Side-chain replacements in an antibody designed against bacterial ferredoxin

The target is a bacterial ferredoxin: MPKITLLKDDKEYILDAEIGENILEIALANDIEIQHNCGGVCACSTCHIHVLDGMENLSELTDEEEEQLDEAWDLSLDSRLSCQCVVSGDAKVKVIN

The starting antibody Fv, with its heavy chain (HC) and light chain (LC) each numbered sequentially, is: VH: QVQLVQSGAEVKKPGSSVKVSCKASGGSFSVSVISWVRQAPGQGLEWMGWIFVLYDSTNYAQKFQGRVIITADESSNTAYMELNSLKSEDTAVYYCAKERLHRSVGPIRTITFFIHIWGQGTMVTVSS VL: DIVLTQTPLSLPVSLGDQASISCRSSQSLLDSDGNNWLHWYLQKPGQSPKLLIYKASNRESGVPDRFSGSGSGTDFTLKISRVEAEDLGVYFCSQSLENSPYTFGAGTKLELK

A model of the two together, with the target as the first chain:
């Protein structure tokens, strides 16, 4: 079972995940808020996270995800949209807001 | 949304230099790649170089190596292109453009990019 | 440098016509991941270029579906199924293989007969 370490507001959460879930779903199922103004359909950039470790265990970026991230605040080279990050192994992420 | 606003038109004498500014709004300037492309009147487009702001890393077209300096100032979200030793054939509209990144997540992580958003252009006229 | 050859250089049309523009590259633009680093831009009179199609066939957000891109390797085509007045201008193909140097085709001017 993948372990997802999620950092938000200087707190660390270690969450159990199933392969095939995305980071947004995992966070919400554990009552951890990540903004998702478009409802998780890759039509906004509010579910922005930084991937600190385990990027190779997340699904490939699509052109749609890159397009939405291009407008994101606090963008880094490790930025992803949590709704587009389908988990296949352990990862560590930071919620940006 | 990302917008690029460039400095105004300039008239220059041969042998002088010009420095064109490109102010970005929206998005995150610190991880941006900014290209400079020029277009002589009635002609096609000619890439001059880019800067990857995060790394302060530049790449120049061979034709301009030694004459062009591309810089960025993160505090003002502004990129600059300076072209030295101006000649009449440097008369052109100069565009800045922001690239869109394409990142791979596999075992070998790569970053490729292509021009996405263009500034409005800056006319530089070189005449005696 | 990679040379991009556009044909035709001038394309007179009537509104409602189909239009087809070719871009041929002096070397393959297909990378090992299967991406073709060939892009199409439209420059309307008095304006800066705007992205239409990226990576050969991907339509940029907001671009009408009457625009389509196709091709791979060295031969690429931009098609407009029904030309509208707002489509007039100069079309450029461009390549960004390996991030530099970028090169552009000479342009195809789409204009009314």
């Amino acid at each position: 079972m993948p372990k997802i370490t999620l950092l938000k507001d200087d707190k660390e959460y270690i969450l159990d995940a199933e392969i095939g879930e995305n980071i947004l779903e995992i966070a919400l199922a554990n009552d951890i808020e990540i903004q998702h103004n478009c409802g998780g359909v890759c039509a906004c950039s509010t579910c922005h996270i930084h991937v600190l470790d385990g990027m190779e265990n997340l699904s490939e970026l699509t052109d749609e995800e890159e397009e939405q991230l291009d407008e994101a605040w606090d963008l880094s080279l490790d930025s992803r949209l949590s709704c587009q990050c389908v988990v296949s192994g352990d990862a560590k992420v930071k919620v940006i807001n | 949304q990302v917008q690029l606003v460039q400095s105004g038109a300039e008239v220059k004498k041969p042998g002088s230099s010009v420095k064109v500014s490109c102010k970005a709004s929206g998005g995150s300037f610190s991880v941006s790649v900014i290209s400079w492309v020029r277009q002589a009147p009635g002609q096609g487009l000619e890439w001059m170089g880019w800067i990857f702001v995060l790394y302060d890393s530049t790449n120049y077209a061979q034709k301009f190596q030694g004459r062009v300096i591309i810089t960025a100032d993160e505090s003002s979200n502004t990129a600059y292109m300076e072209l030295n030793s101006l000649k009449s054939e440097d008369t052109a509209v100069y565009y800045c453009a922001k690239e869109r990144l394409h990142r791979s997540v596999g075992p070998i992580r790569t970053i490729t990019f292509f021009i996405h958003i263009w500034g409005q252009g800056t006319m530089v006229t070189v005449s005696s | 440098d990679i040379v991009l050859t556009q044909t035709p250089l001038s394309l007179p049309v009537s509104l409602g016509d189909q239009a087809s523009i070719s871009c041929r590259s002096s070397q393959s633009l297909l990378d090992s991941d299967g991406n073709n680093w060939l892009h199409w831009y439209l420059q309307k009179p008095g304006q800066s270029p705007k992205l239409l199609i990226y990576k050969a066939s991907n339509r940029e957000s907001g671009v009408p579906d009457r625009f389509s891109g196709s091709g791979s390797g060295t031969d690429f085509t931009l098609k407009i199924s029904r030309v509208e007045a707002e489509d007039l201008g100069v079309y450029f193909c461009s390549q960004s293989l390996e991030n530099s140097p970028y090169t552009f085709g000479a342009g195809t001017k789409l204009e009314l007969k």

All structures here are computed, and their effects on binding are predicted rather than measured.

The first candidate is HC Ser104Thr + HC Val105Ala, both in the third heavy-chain binding loop, CDR-H3. HC Ser104 grazes target Glu60, while HC Val105 rests against target Met55 and Glu60 and hydrogen-bonds to the latter through its backbone. Predicted affinity rises, and this becomes the running best. The alanine keeps the valine's contacts and adds a backbone-to-backbone hydrogen bond with target Glu56, while the threonine brushes target Glu60 and Leu61. HC Gly106 gains a backbone hydrogen bond to target Glu60, and HC Arg100 a salt bridge to target Asp70. The pair may let the loop settle closer.

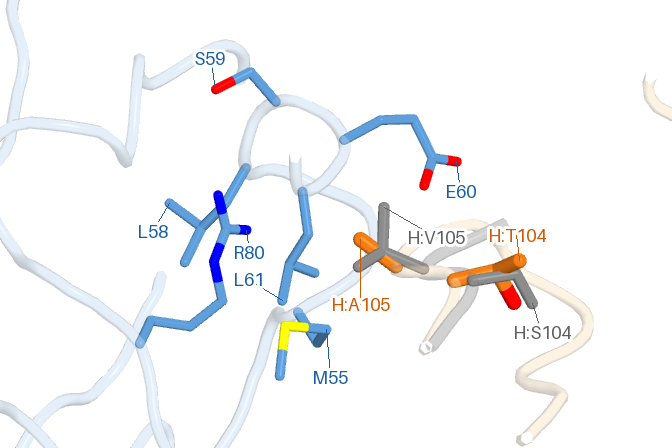
HC Ser104Thr + HC Val105Ala near target Met55, Glu60 and Leu61, with old side chains gray, new ones orange and target residues blue. Dashes in these pictures mark polar contacts in a single prediction; only those that persist from model to model count as bonds in the text.

Next comes HC Phe52Val + LC Glu60Leu. The phenylalanine, in CDR-H2, lies against target Leu77, and the framework glutamate sits near the like charge of target Glu67. Predicted affinity falls sharply, and the antibody cannot be placed reliably. Removing a repulsion should help in principle, so lost aromatic cover on target Leu77 is the likelier cause.

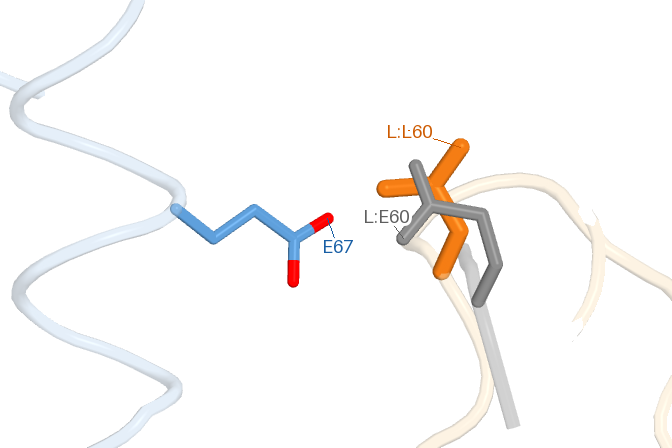
LC Glu60Leu beside target Glu67.

HC Ser28His + HC Leu101Tyr alters two loops. In CDR-H1, the serine touches target Leu75 and hydrogen-bonds to the target backbone at Ala72, Asp74 and Leu75. In CDR-H3, the leucine skims target Glu66 and Leu77. The result is a large fall in predicted affinity, with no dependable pose. Histidine may be too bulky so near the target backbone, though the tyrosine could also contribute.

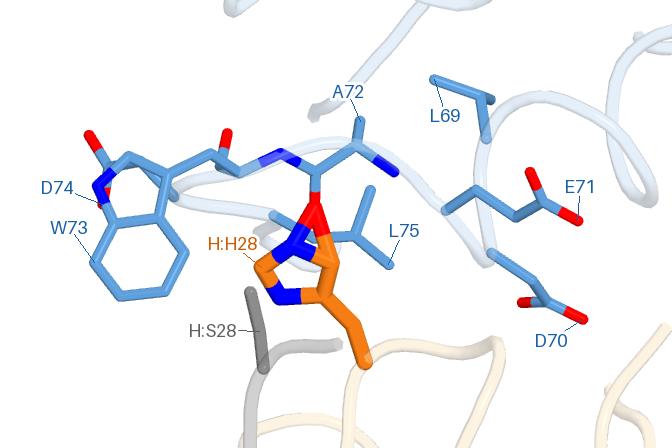
HC Ser28His with the target stretch from Leu69 to Leu75.

In HC Ser30Thr + HC Thr104Gly, the outgoing CDR-H1 serine has no lasting target contact, and the outgoing threonine only brushes target Glu60 and Leu61. Predicted affinity falls steeply. The pose becomes uncertain, which such light contacts do not explain. Glycine allows many backbone conformations and may loosen CDR-H3.

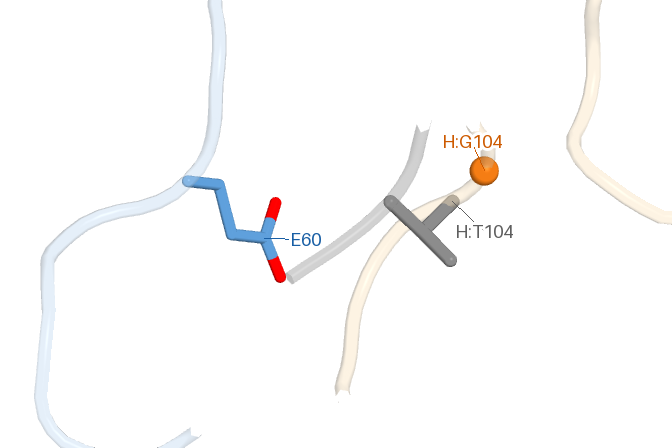
HC Thr104Gly next to target Glu60.

HC Thr104Ala + HC Pro107Ile replaces the same threonine and a CDR-H3 proline that just reaches target Glu56. Predicted affinity falls far below that of the running best. Neither new residue holds a contact. HC Arg103 gains packing against target Leu61, but HC Ala105 loses target Met55 and Glu56, and HC Val31 loses target Leu77. These losses suggest that one or both old residues help by shaping the loop for their neighbours.

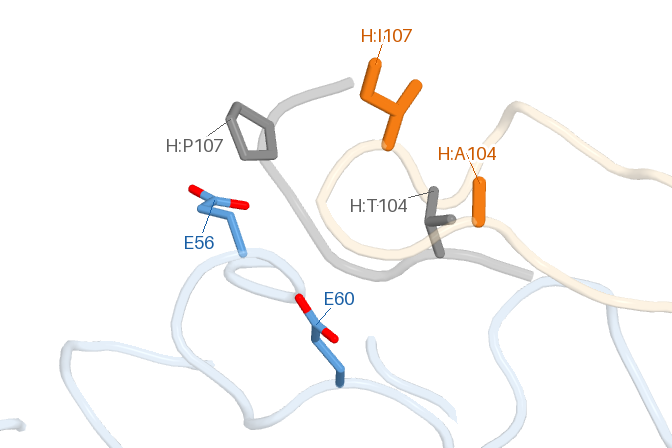
HC Thr104Ala + HC Pro107Ile with target Glu56 and Glu60.

Further along CDR-H3 is HC Arg109Pro + HC Ile111Val. The arginine lies on target Met55 and forms a salt bridge with target Asp78, and the isoleucine touches target Leu77. There is a large fall in predicted affinity. Neither replacement keeps steady contact, HC Val31 slips off target Leu77, and HC Gly106 loses its bond to target Glu60. The shorter side chains probably cannot reach their partners, and proline offers no charge.

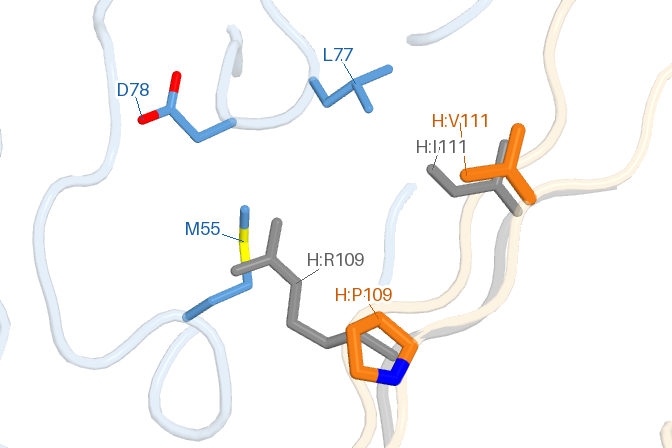
HC Arg109Pro + HC Ile111Val near target Met55, Leu77 and Asp78.

The next candidate is HC Val31Trp + HC Ala105Asn. The CDR-H1 valine nestles against target Leu75, Ser76 and Leu77, while the alanine meets target Met55, Glu56 and Glu60. Predicted affinity falls heavily, and no trustworthy complex emerges. Both replacements add bulk at existing contacts, so crowding at either site is plausible.

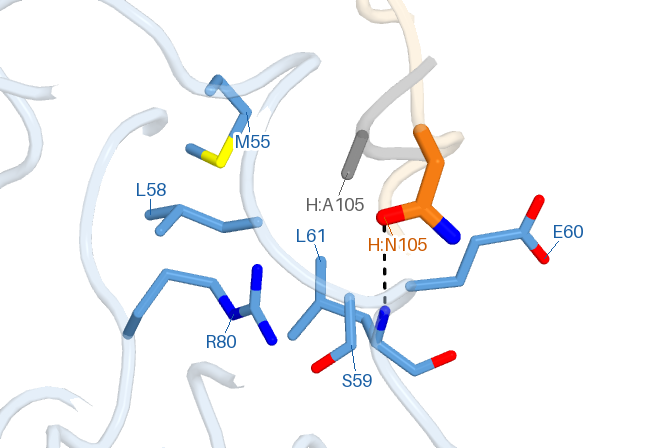
HC Ala105Asn among target Met55, Leu58, Glu60 and Arg80.

HC Ala105Gly + HC Ile111Leu removes the methyl group beside target Met55 and Glu60 and moves the branch point of a side chain touching target Leu77. Predicted affinity falls a long way, leaving the binding arrangement unresolved. Glycine may make the loop too flexible, or leucine may fit poorly. Even chemically conservative replacements change shape and backbone preference.

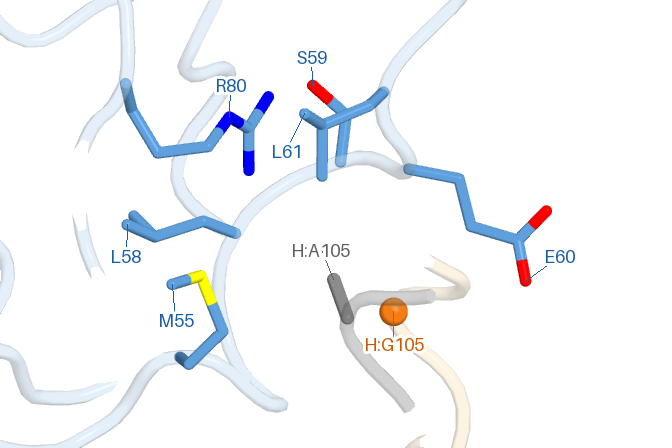
HC Ala105Gly with target Met55, Ser59, Glu60 and Leu61.

HC Ser28Thr + HC Ala105Arg revisits the serine bonded to the target backbone around Asp74 and the alanine at target Met55, Glu56 and Glu60. Predicted affinity falls. Threonine preserves the serine's contacts, and arginine forms a salt bridge with target Glu60 and hydrogen bonds to the target backbone at Glu56 and Leu58. However, the backbone bonds from HC positions 105 and 106 disappear, as does the alanine's contact with target Met55. HC Arg100 loses its bridge to target Asp70, and HC Val31 leaves target Leu77. The new charge pair apparently does not repay the disturbed fit.

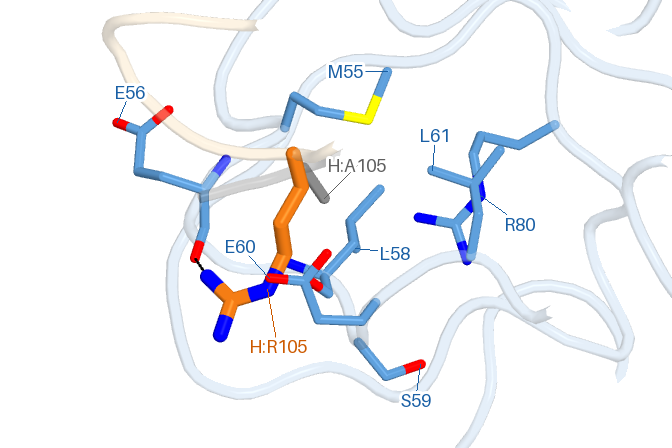
HC Ala105Arg beside target Met55, Glu56, Leu58 and Glu60.

With HC Leu101Ser + HC Gly106Leu, the residues replaced are the leucine skimming target Glu66 and Leu77 and the glycine whose backbone bonds to target Glu60. A steep fall in predicted affinity follows, without a reliable pose. The loop may need a turn that glycine adopts easily, and serine also removes hydrophobic surface near target Leu77.

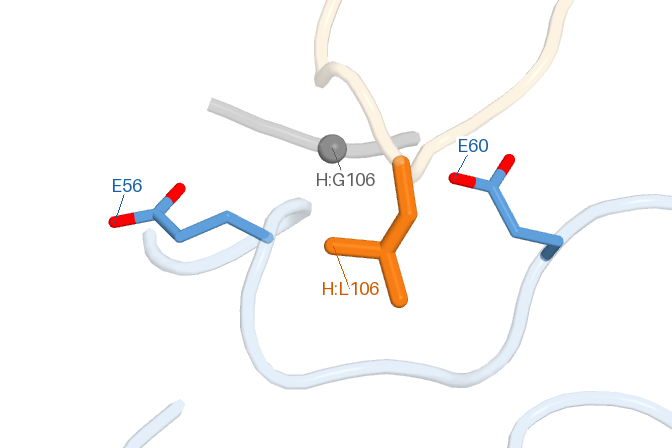
HC Gly106Leu, laid onto the earlier design's pose, with target Glu56 and Glu60.

HC Tyr55Trp + HC Arg109Asn changes a CDR-H2 ring resting on target Leu77 and the arginine that meets target Met55 and Asp78. Predicted affinity falls greatly, and the new contacts cannot be read with confidence. Asparagine cannot supply the salt bridge, a likely cost shared with the earlier proline, although the larger ring may also fit badly.

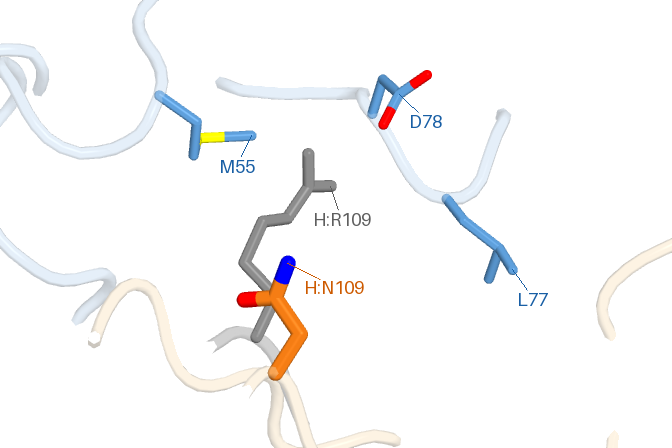
HC Arg109Asn near target Met55, Leu77 and Asp78.

HC Arg100Thr + HC Arg109Tyr replaces that arginine again, along with another in CDR-H3 that touches target Glu67 and pairs with target Asp70. Predicted affinity falls sharply, with no settled placement of the antibody. Giving up positive charges against such an acidic surface is the probable reason.

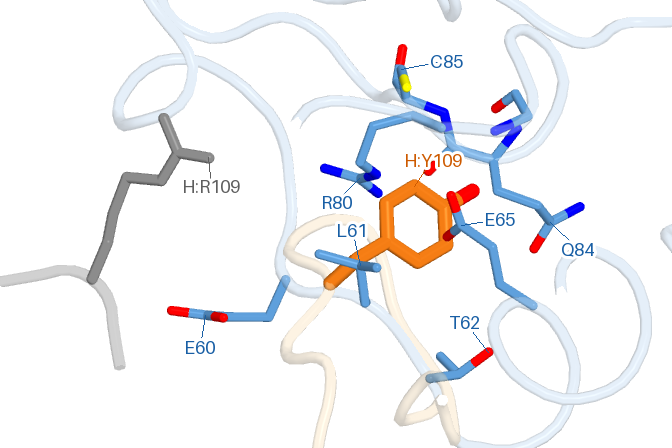
HC Arg109Tyr, laid onto the earlier design's pose, with target residues including Glu60, Glu65 and Arg80.

Then comes HC Arg103Val + HC Ala105Lys. This CDR-H3 arginine holds target Glu66 by a salt bridge and a backbone hydrogen bond, and also bonds to the target backbone at Leu77 and Ser79. The alanine contacts target Met55, Glu56 and Glu60. Predicted affinity falls by a wide margin, and no convincing pose appears. Net charge is unchanged, which suggests that the position and hydrogen-bonding geometry of a charge matter too.

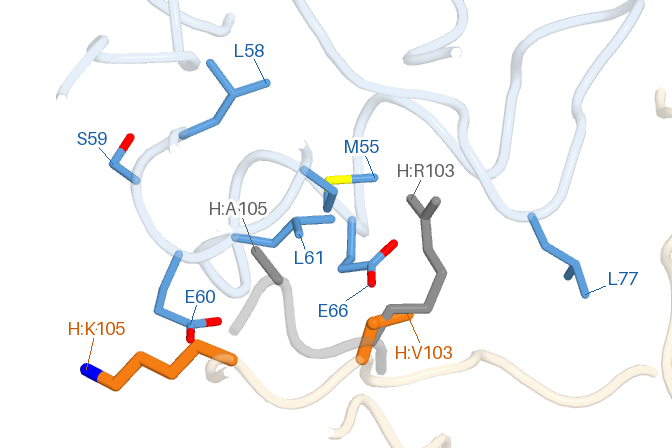
HC Arg103Val + HC Ala105Lys, laid onto the earlier design's pose, with target Met55, Glu60, Glu66 and Leu77.

In HC Leu54Ile + HC His116Phe, the CDR-H2 leucine starts against target Leu77, and the CDR-H3 histidine hydrogen-bonds to target Asp70. Predicted affinity rises, so both replacements join the running best. Isoleucine only grazes target Leu77, while phenylalanine lies against target Asp70. HC Arg100 gains packing with target Glu66 and Asp70, and HC Arg103 with target Leu61, although HC Lys98 loses its salt bridge to target Asp70. Closer packing along CDR-H3 may outweigh the lost polar bonds, but neither replacement is tested alone.

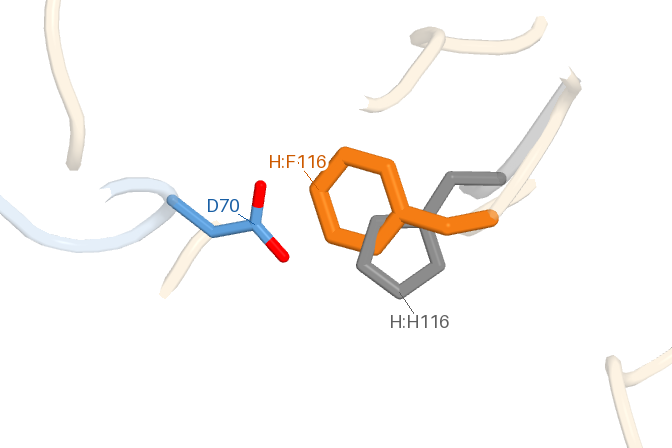
HC His116Phe beside target Asp70.

HC Ser30Gly + LC Tyr54Phe involves a serine that now brushes target Leu75 and a CDR-L2 tyrosine that touches target Asp63 and Glu67, hydrogen-bonding to the latter. Predicted affinity holds about level, and the running best stays as it is. Glycine makes no steady contact, and phenylalanine retains only target Asp63. Meanwhile LC Ser61 bonds to target Glu67 and HC Ile54 settles against target Leu77, which may offset the losses.

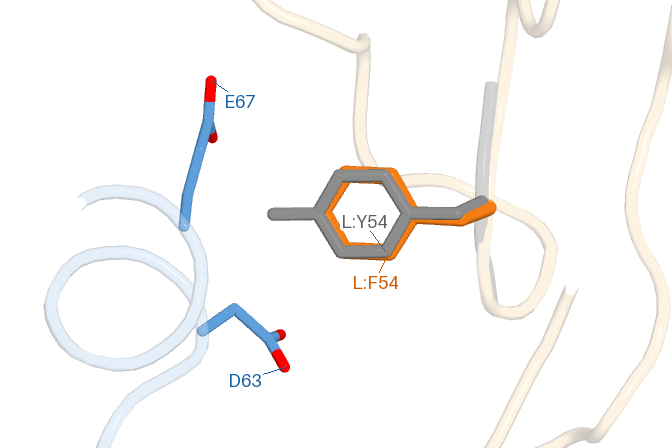
LC Tyr54Phe with target Asp63 and Glu67.

HC Ser32Ala + HC Leu101Phe changes a CDR-H1 serine with no stable target contact and the leucine skimming target Glu66 and Leu77. Predicted affinity rises, and the pair is kept. The alanine makes no steady contact either, but the phenylalanine packs against target Leu77. LC Ser61 gains a hydrogen bond to target Glu67, and HC Ser28 trades its side-chain bonds for a backbone-to-backbone bond with target Ala72. Fuller cover of target Leu77 is a plausible reason, though the alanine may help indirectly. The earlier tyrosine candidate differs both in its hydroxyl and in its partner replacement.

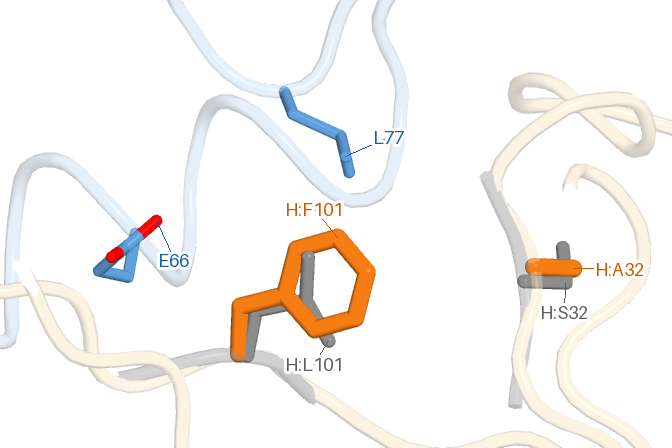
HC Ser32Ala + HC Leu101Phe with target Glu66 and Leu77.

The overall best design carries HC Ser32Ala + HC Leu54Ile + HC Leu101Phe + HC Ser104Thr + HC Val105Ala + HC His116Phe, with the LC unchanged. Its predicted affinity is far above that of the starting antibody, and its interface is modelled with confidence.

Its sequence is: VH: QVQLVQSGAEVKKPGSSVKVSCKASGGSFSVAVISWVRQAPGQGLEWMGWIFVIYDSTNYAQKFQGRVIITADESSNTAYMELNSLKSEDTAVYYCAKERFHRTAGPIRTITFFIFIWGQGTMVTVSS VL: DIVLTQTPLSLPVSLGDQASISCRSSQSLLDSDGNNWLHWYLQKPGQSPKLLIYKASNRESGVPDRFSGSGSGTDFTLKISRVEAEDLGVYFCSQSLENSPYTFGAGTKLELK

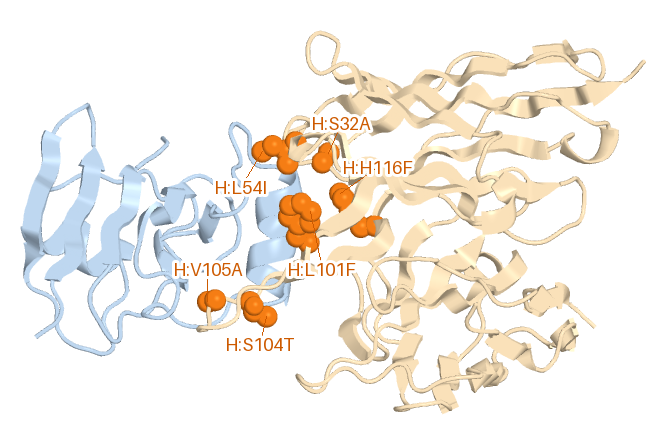
The whole final complex, with the target pale blue, the binder pale orange and side chains that differ from the start as orange spheres.

The predictions favor a binder that surrounds target Leu77 with hydrophobic side chains and meets the nearby acids with well-placed arginines. HC Val31, Phe52, Tyr55, Phe101 and Ile111 provide the hydrophobic cover. HC Arg100, Arg103 and Arg109 pair with target Asp70, Glu66 and Asp78 respectively, supported by LC Lys55 at target Asp63. Not every acid needs a polar partner at every contact, as HC Phe116 against target Asp70 illustrates. Near target Glu56 and Glu60, the favored arrangement is the compact run of HC Thr104, Ala105, Gly106 and Pro107, which hydrogen-bonds through its backbone. A small residue, HC Ser28, suits the target backbone near Ala72.

Because every candidate pairs two replacements, advice on single positions remains an inference. With that limit, the predictions favor keeping those arginines, avoiding glycine at HC positions 104 and 105, and avoiding added bulk at HC positions 28, 31, 105 and 106. They also caution against shrinking HC Phe52, reshaping HC Ile111, or adding a salt bridge at the expense of the loop's backbone hydrogen bonds.